# Designing a minibinder against a Chloroflexota phosphoesterase

The target is a phosphoesterase from Chloroflexota: MTADPTHPTRRWIDRHSFTGDMLFGLVSDTHIPEARAAIFDEVYAAFRGVDLILHAGDMHDIVVLDWLQEVAPVLGVRGNGDDGSSGRPVAPDDDPRLPYNQLLDVDGLLIGMTHDFPHEPYVGADLNHRMERHFEGRVDVVVAGDTHVPVVAHWEDVLVVNSGSPMFPRNLQTQLGTIGFLEVRGGAVVDAWIEQLH

The starting design is a 78-residue minibinder: LNDADVEIERTRRVDDDGSTAVTVILRRGGAEITVEIVHDAAHPNRIPTFDFKPNTDLTALAAKAFSVALEVSDELMQ

Backbone model:
């Protein structure tokens, strides 16, 4: 199922095109206010100078996107915790920053973002099948969240990046966690990394 | 499938620049996957990166390889 029929105004995928070199800030699973009332200031400091922030879902409160937008433009995806589950706030169905999936084209480099992607032992899924489902084709980079576990992995010829959680690393306890970065130059990934915040 | 049947070999090296690389080879019933986990000494706050080199169709073995890579990554970050 590539759509949510119970929420017909939610967009399954948004597409964006960019030209030029870009530095992305990667963040996910902020869990506001469940993890903490506000994002750690270290996140804002680390993202100064990025061209675009990608939030891979589970903001819980959509105000997180407004806060991050003070640093750089933000694109997100709707996580399972942004759906009103367990009494959480429901992100507006038509918020232009929150489709279920994002597809970015940066000088021919394809970046797909979705919340839950095959990167855990429980999933064991066909990489191509998942990319087709979420992004309607193969991509060069997958940006994901959900697990709160930071990963930079080359999986066949696809780069998979999960920035973990800056607020609630590994679902353990509220503390300084991780954020990620993706650097694209000349239509190619020149670097992708995750930093522990200090 | 039974995880107890997975054979695991690990090799660690430290490069001249201080970076650590751990190569893990997992095998089960003729299937094999290799993952290299690298921690860049020039950027000690970065999480190690993984490079998976599958030799066969490895859905179940890939899940185990990923789990082992996470354990190695935690060890390198200590």
């Amino acid at each position: 199922m590539t759509a949510d029929p119970t929420h017909p105004t939610r967009r399954w995928i948004d597409r964006h095109s960019f030209t030029g070199d870009m530095l992305f800030g990667l963040v996910s699973d902020t869990h506001i206010p469940e993890a903490r009332a506000a994002i750690f200031d270290e996140v804002y400091a680390a993202f100064r100078g990025v061209d675009l922030i990608l939030h891979a879902g589970d903001m819980h409160d959509i105000v997180v996107l407004d806060w991050l937008q003070e640093v750089a433009p933000v694109l997100g995806v709707r996580g399972n915790g942004d759906d009103g589950s367990s009494g959480r706030p429901v992100a507006p169905d038509d918020d232009p920053r929150l489709p279920y999936n994002q597809l970015l084209d940066v000088d021919g480099l394809l970046i797909g973002m979705t919340h839950d992607f095959p990167h855990e032992p429980y999933v064991g899924a066909d990489l191509n099948h998942r990319m087709e489902r979420h992004f309607e084709g193969r991509v060069d980079v997958v940006v994901a969240g959900d697990t709160h576990v930071p990963v930079v992995a080359h999986w066949e010829d696809v780069l998979v990046v999960n920035s973990g959680s800056p607020m609630f690393p590994r679902n353990l306890q509220t503390q300084l966690g991780t954020i990620g970065f993706l650097e694209v130059r000349g239509g190619a990934v020149v670097d992708a990394w995750i930093e522990q915040l200090h | 499938l039974n995880d107890a049947d997975v054979e695991i070999e690990r090799t660690r090296r430290v490069d001249d620049d201080g970076s650590t690389a751990v190569t893990v080879i997992l095998r089960r019933g003729g299937a094999e996957i290799t993952v290299e986990i690298v921690h860049d000494a020039a950027h000690p706050n970065r999480i190690p990166t993984f490079d998976f080199k599958p030799n066969t169709d490895l859905t179940a073995l890939a899940a185990k390889a990923f789990s082992v890579a996470l354990e190695v990554s935690d060890e390198l970050m200590q």

The site centres on the target strands spanning V151 to W155 and W193 to Q196, bordered by loop residues including H119, E120, V149 and R170. The binder presents a loop, its fourth strand and its helix to this surface.

All structures and binding outcomes here are computed, not measured. Each design is compared with the reference, the best design so far, which at first is the starting sequence.

## Design 1: R46K

Does R46K, in the binder's loop, leave predicted binding unchanged?

Yes, essentially. R46 forms a salt bridge with target D191 and lies against W193. Lysine, also long and positively charged, does both jobs. Small contact changes along the binder's strand and helix bring no net gain, so R46 stays.

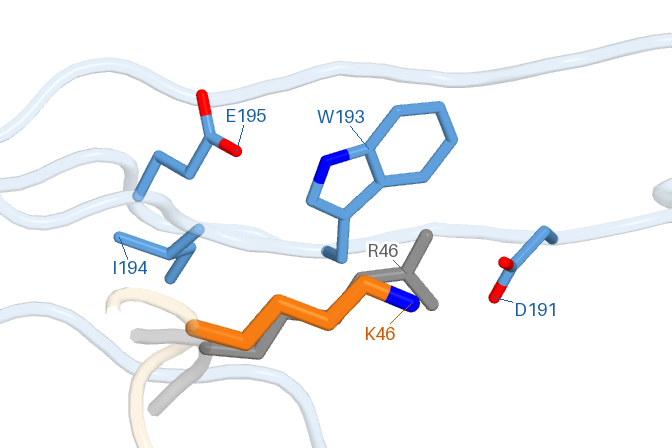
R46K beside target D191 and W193, with the old side chain gray, the new one orange and target residues blue. Dashes in these pictures mark polar contacts in a single prediction; some don't hold up in repeat predictions, and the text doesn't count them.

## Design 2: N45L

Would you keep the N45L variant or drop it?

Drop it; predicted binding suffers badly. Binder loop residue N45 pairs backbone to backbone with target Q196 and hydrogen-bonds to H198. The leucine variant has no reliably modelled placement. Losing the polar side chain may unsettle the loop, though no new contacts are available to confirm this.

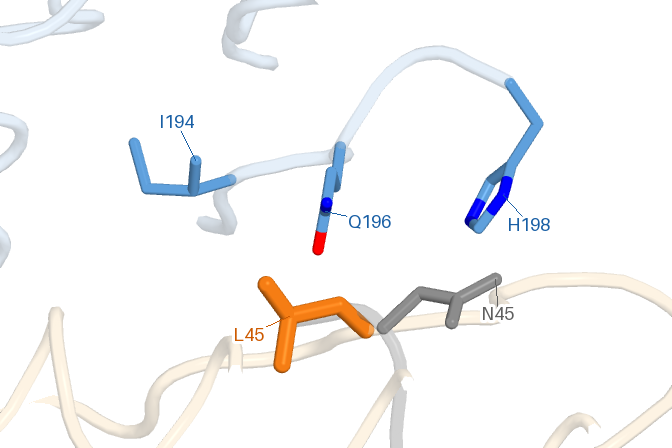
N45L with target I194, Q196 and H198.

## Design 3: R46Y

Which is predicted to bind more tightly, the R46Y variant or the reference?

Neither; they look equivalent. Tyrosine gives up the salt bridge to target D191, but hydrogen-bonds to W193 and rests against W193 and E195. Elsewhere, binder N45 and D74 lose their links to target H198 and R170. A positive charge is apparently dispensable here when other contacts replace it. The reference stands.

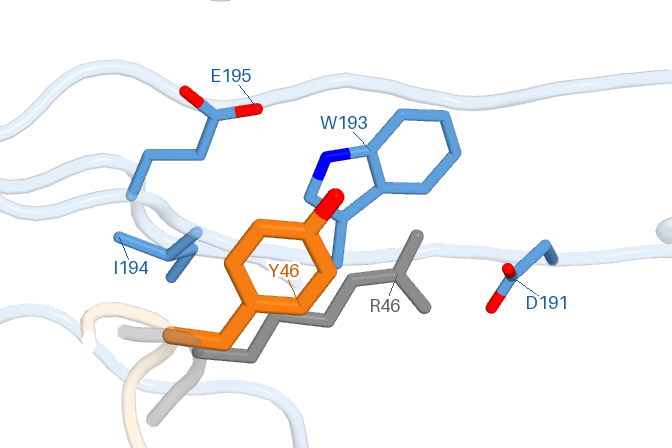
R46Y with target D191, W193 and E195.

## Design 4: R46D

Does R46D leave predicted binding unchanged?

No, it falls sharply, and the modelled complex is too uncertain to read. Aspartate would put a negative charge near target D191, arginine's former partner, and is probably too short to cover W193.

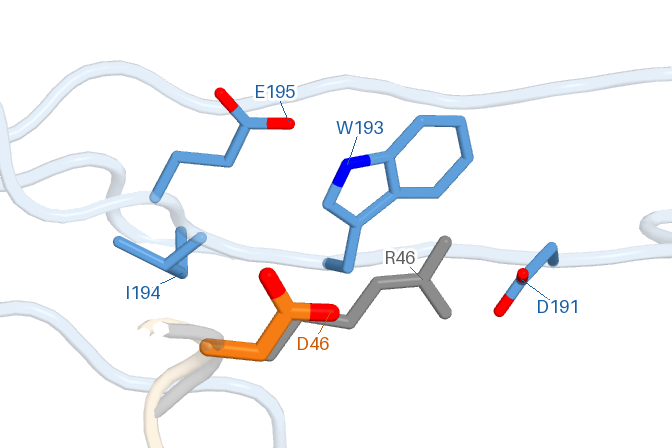
R46D with target D191 and W193.

## Design 5: F52Y

Would you keep or drop F52Y, in the binder's fourth strand?

Either way; predicted binding hardly shifts. F52 sits against target A153 and W155 and makes a backbone hydrogen bond with H154. Tyrosine contacts P121 instead, and binder A62 loses touch with W155. The contacts do not explain why these losses cost so little. F52 stays.

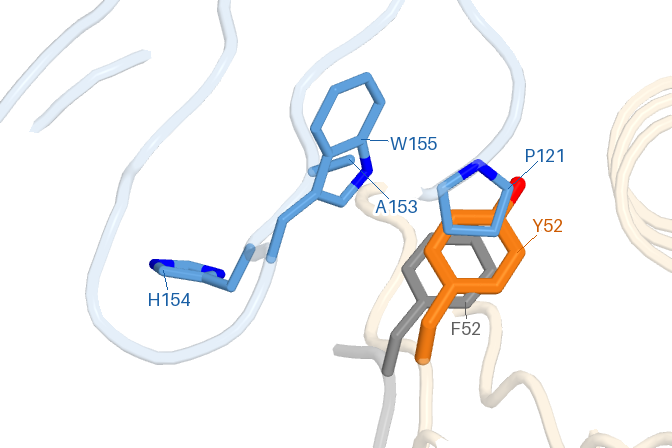
F52Y with target P121, A153, H154 and W155.

## Design 6: R46L

Compare the R46L variant with the reference: which is expected to bind more tightly?

The reference, by a wide margin. No dependable complex emerges for the variant. Leucine cannot pair with target D191 as arginine does, or hydrogen-bond to W193 as tyrosine does, which suggests that hydrophobic bulk alone is insufficient.

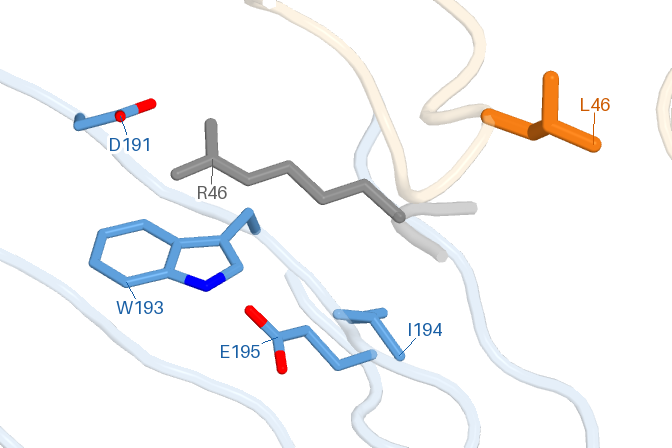
R46L laid onto the earlier design's pose, with target D191 and W193.

## Design 7: R46M

Does R46M leave computed binding unchanged?

No, it drops steeply, again without a trustworthy placement. Methionine approaches arginine's length and flexibility but lacks its charged tip. Together with the lysine and tyrosine results, this suggests that binder position 46 needs both reach and a polar end.

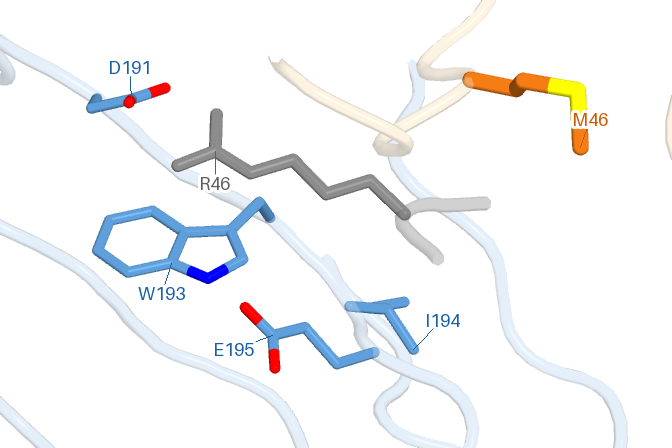
R46M laid onto the earlier design's pose, with target D191 and W193.

## Design 8: D51Y

Would you keep or drop D51Y, in the binder's fourth strand?

Keep it; predicted binding improves greatly. D51 only grazes target H154, whereas tyrosine settles against it. Binder N45 also gains a hydrogen bond to the backbone of target Q196. The ring probably offers histidine a broader surface, and tyrosine generally suits a strand better than aspartate does. This design becomes the reference.

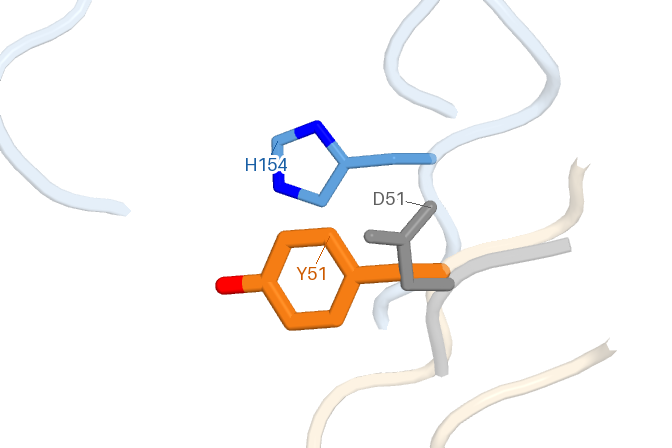
D51Y with target H154.

## Design 9: F66R

Which is predicted to bind more tightly, the variant with F66R in the binder's helix or the reference?

The reference, by far. F66 nestles against target H119, P121 and V151, while arginine merely brushes H119 and V151. A flexible, charged side chain seems a poor substitute for a flat ring on this partly nonpolar patch.

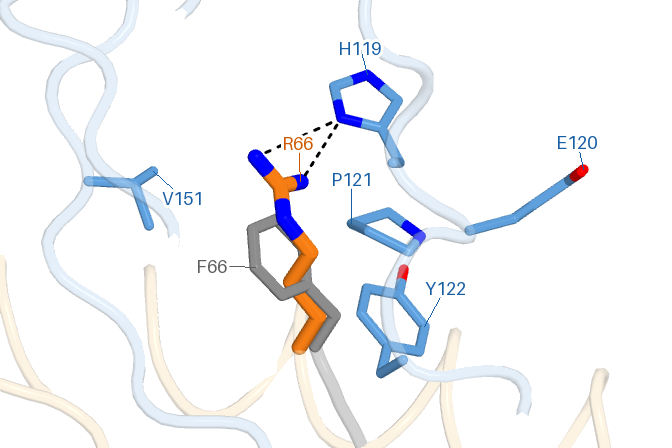
F66R with target H119, P121 and V151.

## Design 10: N45P

Does N45P leave predicted binding unchanged?

No, it falls heavily, and the binder's position becomes uncertain. In the reference, N45 lies against target Q196 and hydrogen-bonds to its backbone. Proline restricts the loop and has no backbone NH. Since leucine also fares poorly, the shared loss of asparagine's side-chain amide may matter too.

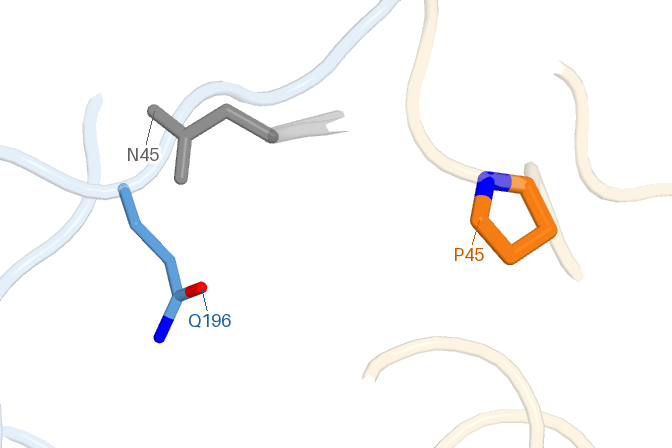
N45P laid onto the earlier design's pose, with target Q196.

## Design 11: L70E

Would you keep or drop L70E, in the binder's helix?

Drop it; predicted binding is far weaker, with no convincing placement. L70 makes only light contact with target V149 and V151, yet glutamate would bring a charge beside these nonpolar side chains. The cost of shielding that charge from water is a plausible cause.

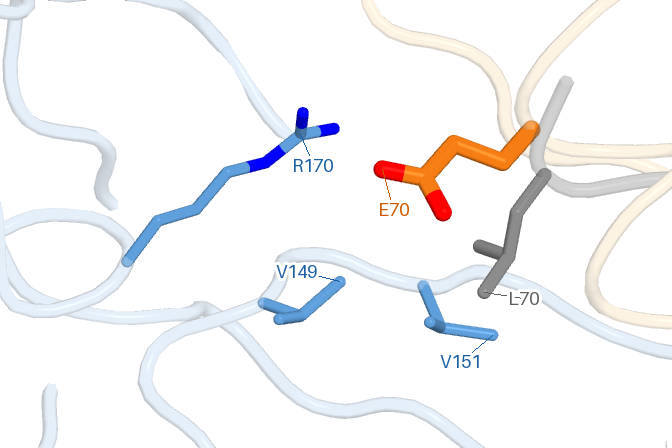
L70E laid onto the earlier design's pose, with target V149, V151 and R170.

## Design 12: F52L

Compare the F52L variant with the reference: which is expected to bind more tightly?

The reference does. Leucine keeps the backbone bond to target H154 and the contact with W155, and adds P121, while binder I33 loses contact with W155. These changes do not clearly explain the decline. Given the earlier tolerance of tyrosine, the position may prefer an aromatic ring.

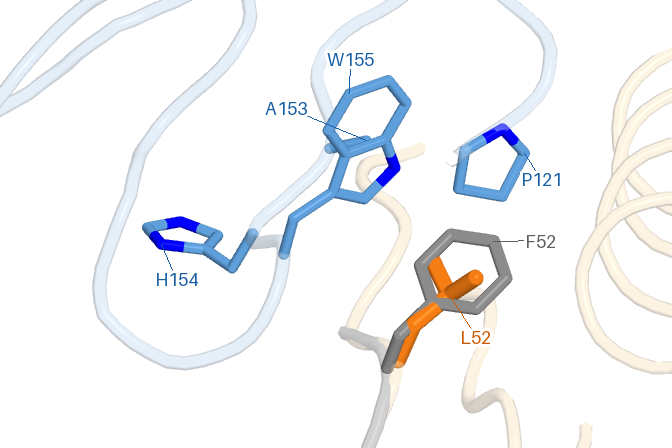
F52L with target P121, H154 and W155.

## Design 13: P54A

Does P54A, in the binder's fourth strand, leave predicted binding unchanged?

No, it goes up. P54 has no consistent contact with the target, whereas A54 hydrogen-bonds through its backbone to target E156. Replacing proline frees a backbone NH and may let the strand lie better along the target. Binder I33 loses its contact with W155 here too, so that loss need not be harmful. The new reference carries D51Y/P54A.

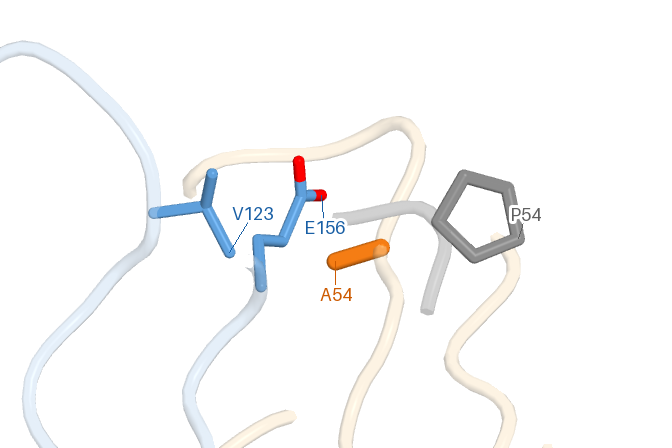
P54A with target V123 and E156.

## Design 14: T59M

Would you keep or drop T59M, in the binder's helix?

Either way; computed binding is about the same. T59 rests on target Y122, while methionine only skims V123, and binder A54 loses its bond to E156. The longer side chain seems to find nothing useful to fill, so T59 stays.

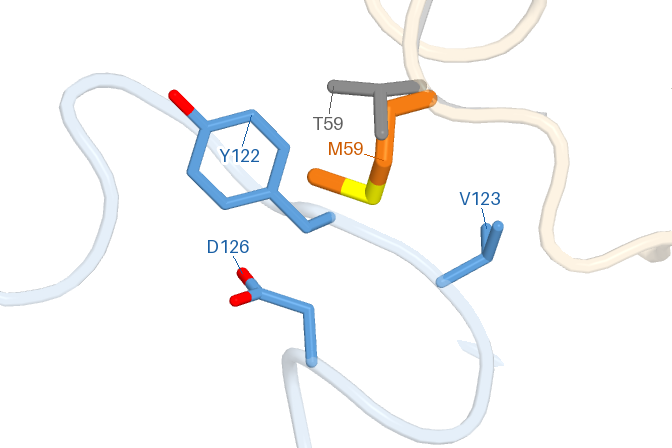
T59M with target Y122 and V123.

## Design 15: F66Y

Which is predicted to bind more tightly, the F66Y variant or the reference?

Neither stands out. Tyrosine retains phenylalanine's contacts with target H119 and V151, though not E120. Binder N45 gains a hydrogen bond to target Q196, and binder D74 now meets target Q173. Set against the arginine result, this suggests that the ring is what counts. F66 is retained.

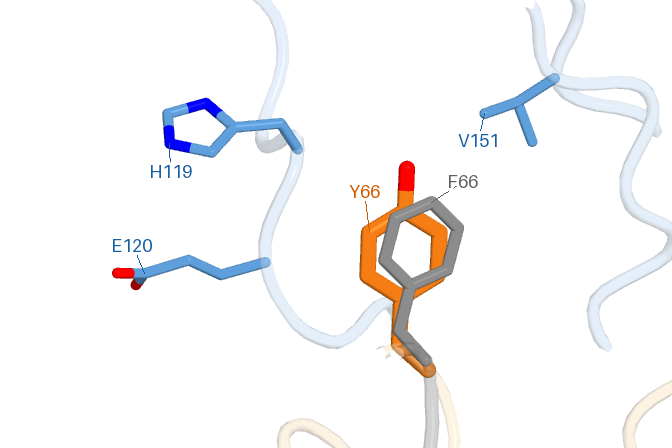
F66Y with target H119, E120 and V151.

## Design 16: T49R

Does T49R, in the binder's fourth strand, leave predicted binding unchanged?

Yes, more or less. Arginine keeps threonine's contact with target V152 and adds a salt bridge to D191 and a hydrogen bond to the A192 backbone. Binder A54 loses its bond to E156. The gains may be offset by that loss or by the cost of immobilizing a long side chain. T49 stays.

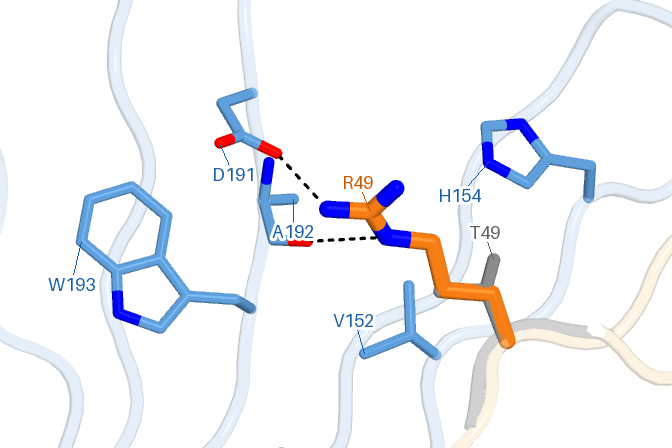
T49R with target V152, D191 and A192.

## Design 17: A54S

Would you keep the A54S variant or drop it?

Either way; predicted binding holds steady. Serine makes the same backbone hydrogen bond to target E156 as alanine. This fits the idea that the earlier gain comes from removing proline, with a hydroxyl adding little. A54 remains.

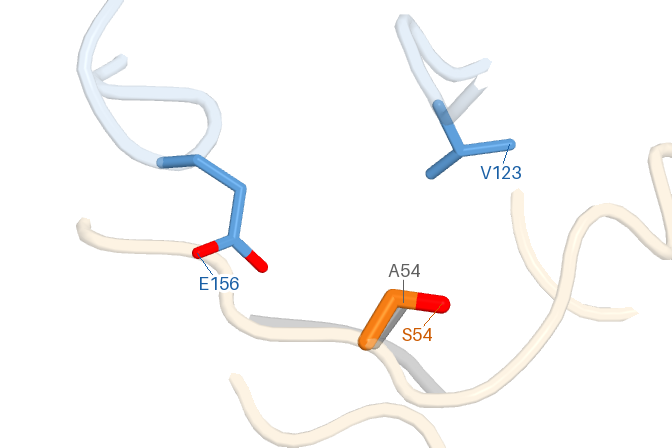
A54S with target V123 and E156.

## Design 18: R46M

Compare the D51Y/P54A reference with its R46M variant: which is expected to bind more tightly?

The reference does, though the penalty is smaller than in design 7. Methionine still lies against target W193 but loses the salt bridge to D191. Binder A54 loses its bond to E156, while binder D57 gains contact with target G124. The improved strand may cushion the edit, but covering W193 without a polar partner still seems insufficient.

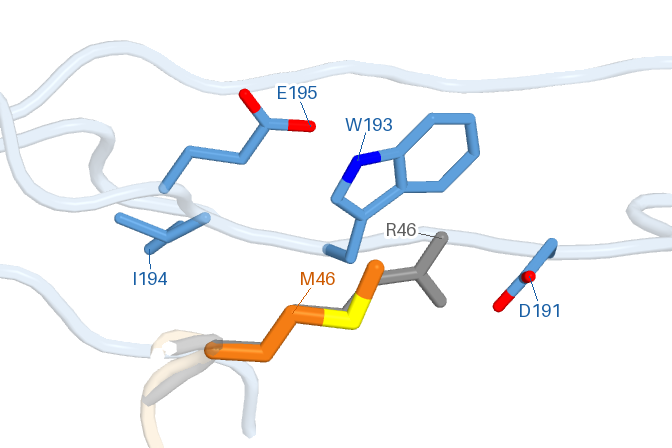
R46M with target D191 and W193.

## What this target wants

The best design overall is design 13, carrying D51Y/P54A. Its interface is modelled with confidence, and it is predicted to bind far better than the start.

Its sequence is: LNDADVEIERTRRVDDDGSTAVTVILRRGGAEITVEIVHDAAHPNRIPTFYFKANTDLTALAAKAFSVALEVSDELMQ

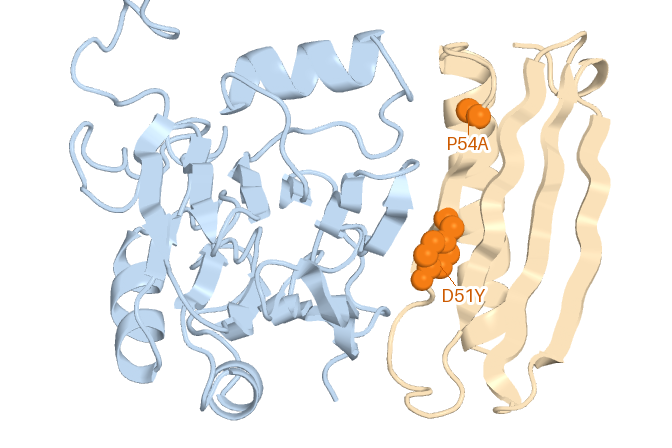
The whole final complex, with the target pale blue, the binder pale orange and the side chains that differ from the start as orange spheres.

The predictions favor a binder strand that pairs its backbone with the target's, through F50 and F52 along target V152 to E156. They favor tyrosine at binder position 51 against target H154, an aromatic ring at 52, and a small residue other than proline at 54, near target E156.

In the binder's loop, they favor asparagine at 45 beside target Q196, and a long, polar-tipped side chain at 46 (arginine, lysine or tyrosine) against target W193. Binder I47 also contacts target P150 and I194, although, like F50, it is never varied.

On the binder's helix, the preference is for an aromatic ring at 66 against target H119 and V151, and leucine at 70 near target V149. Longer side chains at 49 and 59 bring no predicted gain.

The predictions weigh against leucine or proline at 45, aspartate, leucine or methionine at 46, leucine at 52, arginine at 66 and glutamate at 70.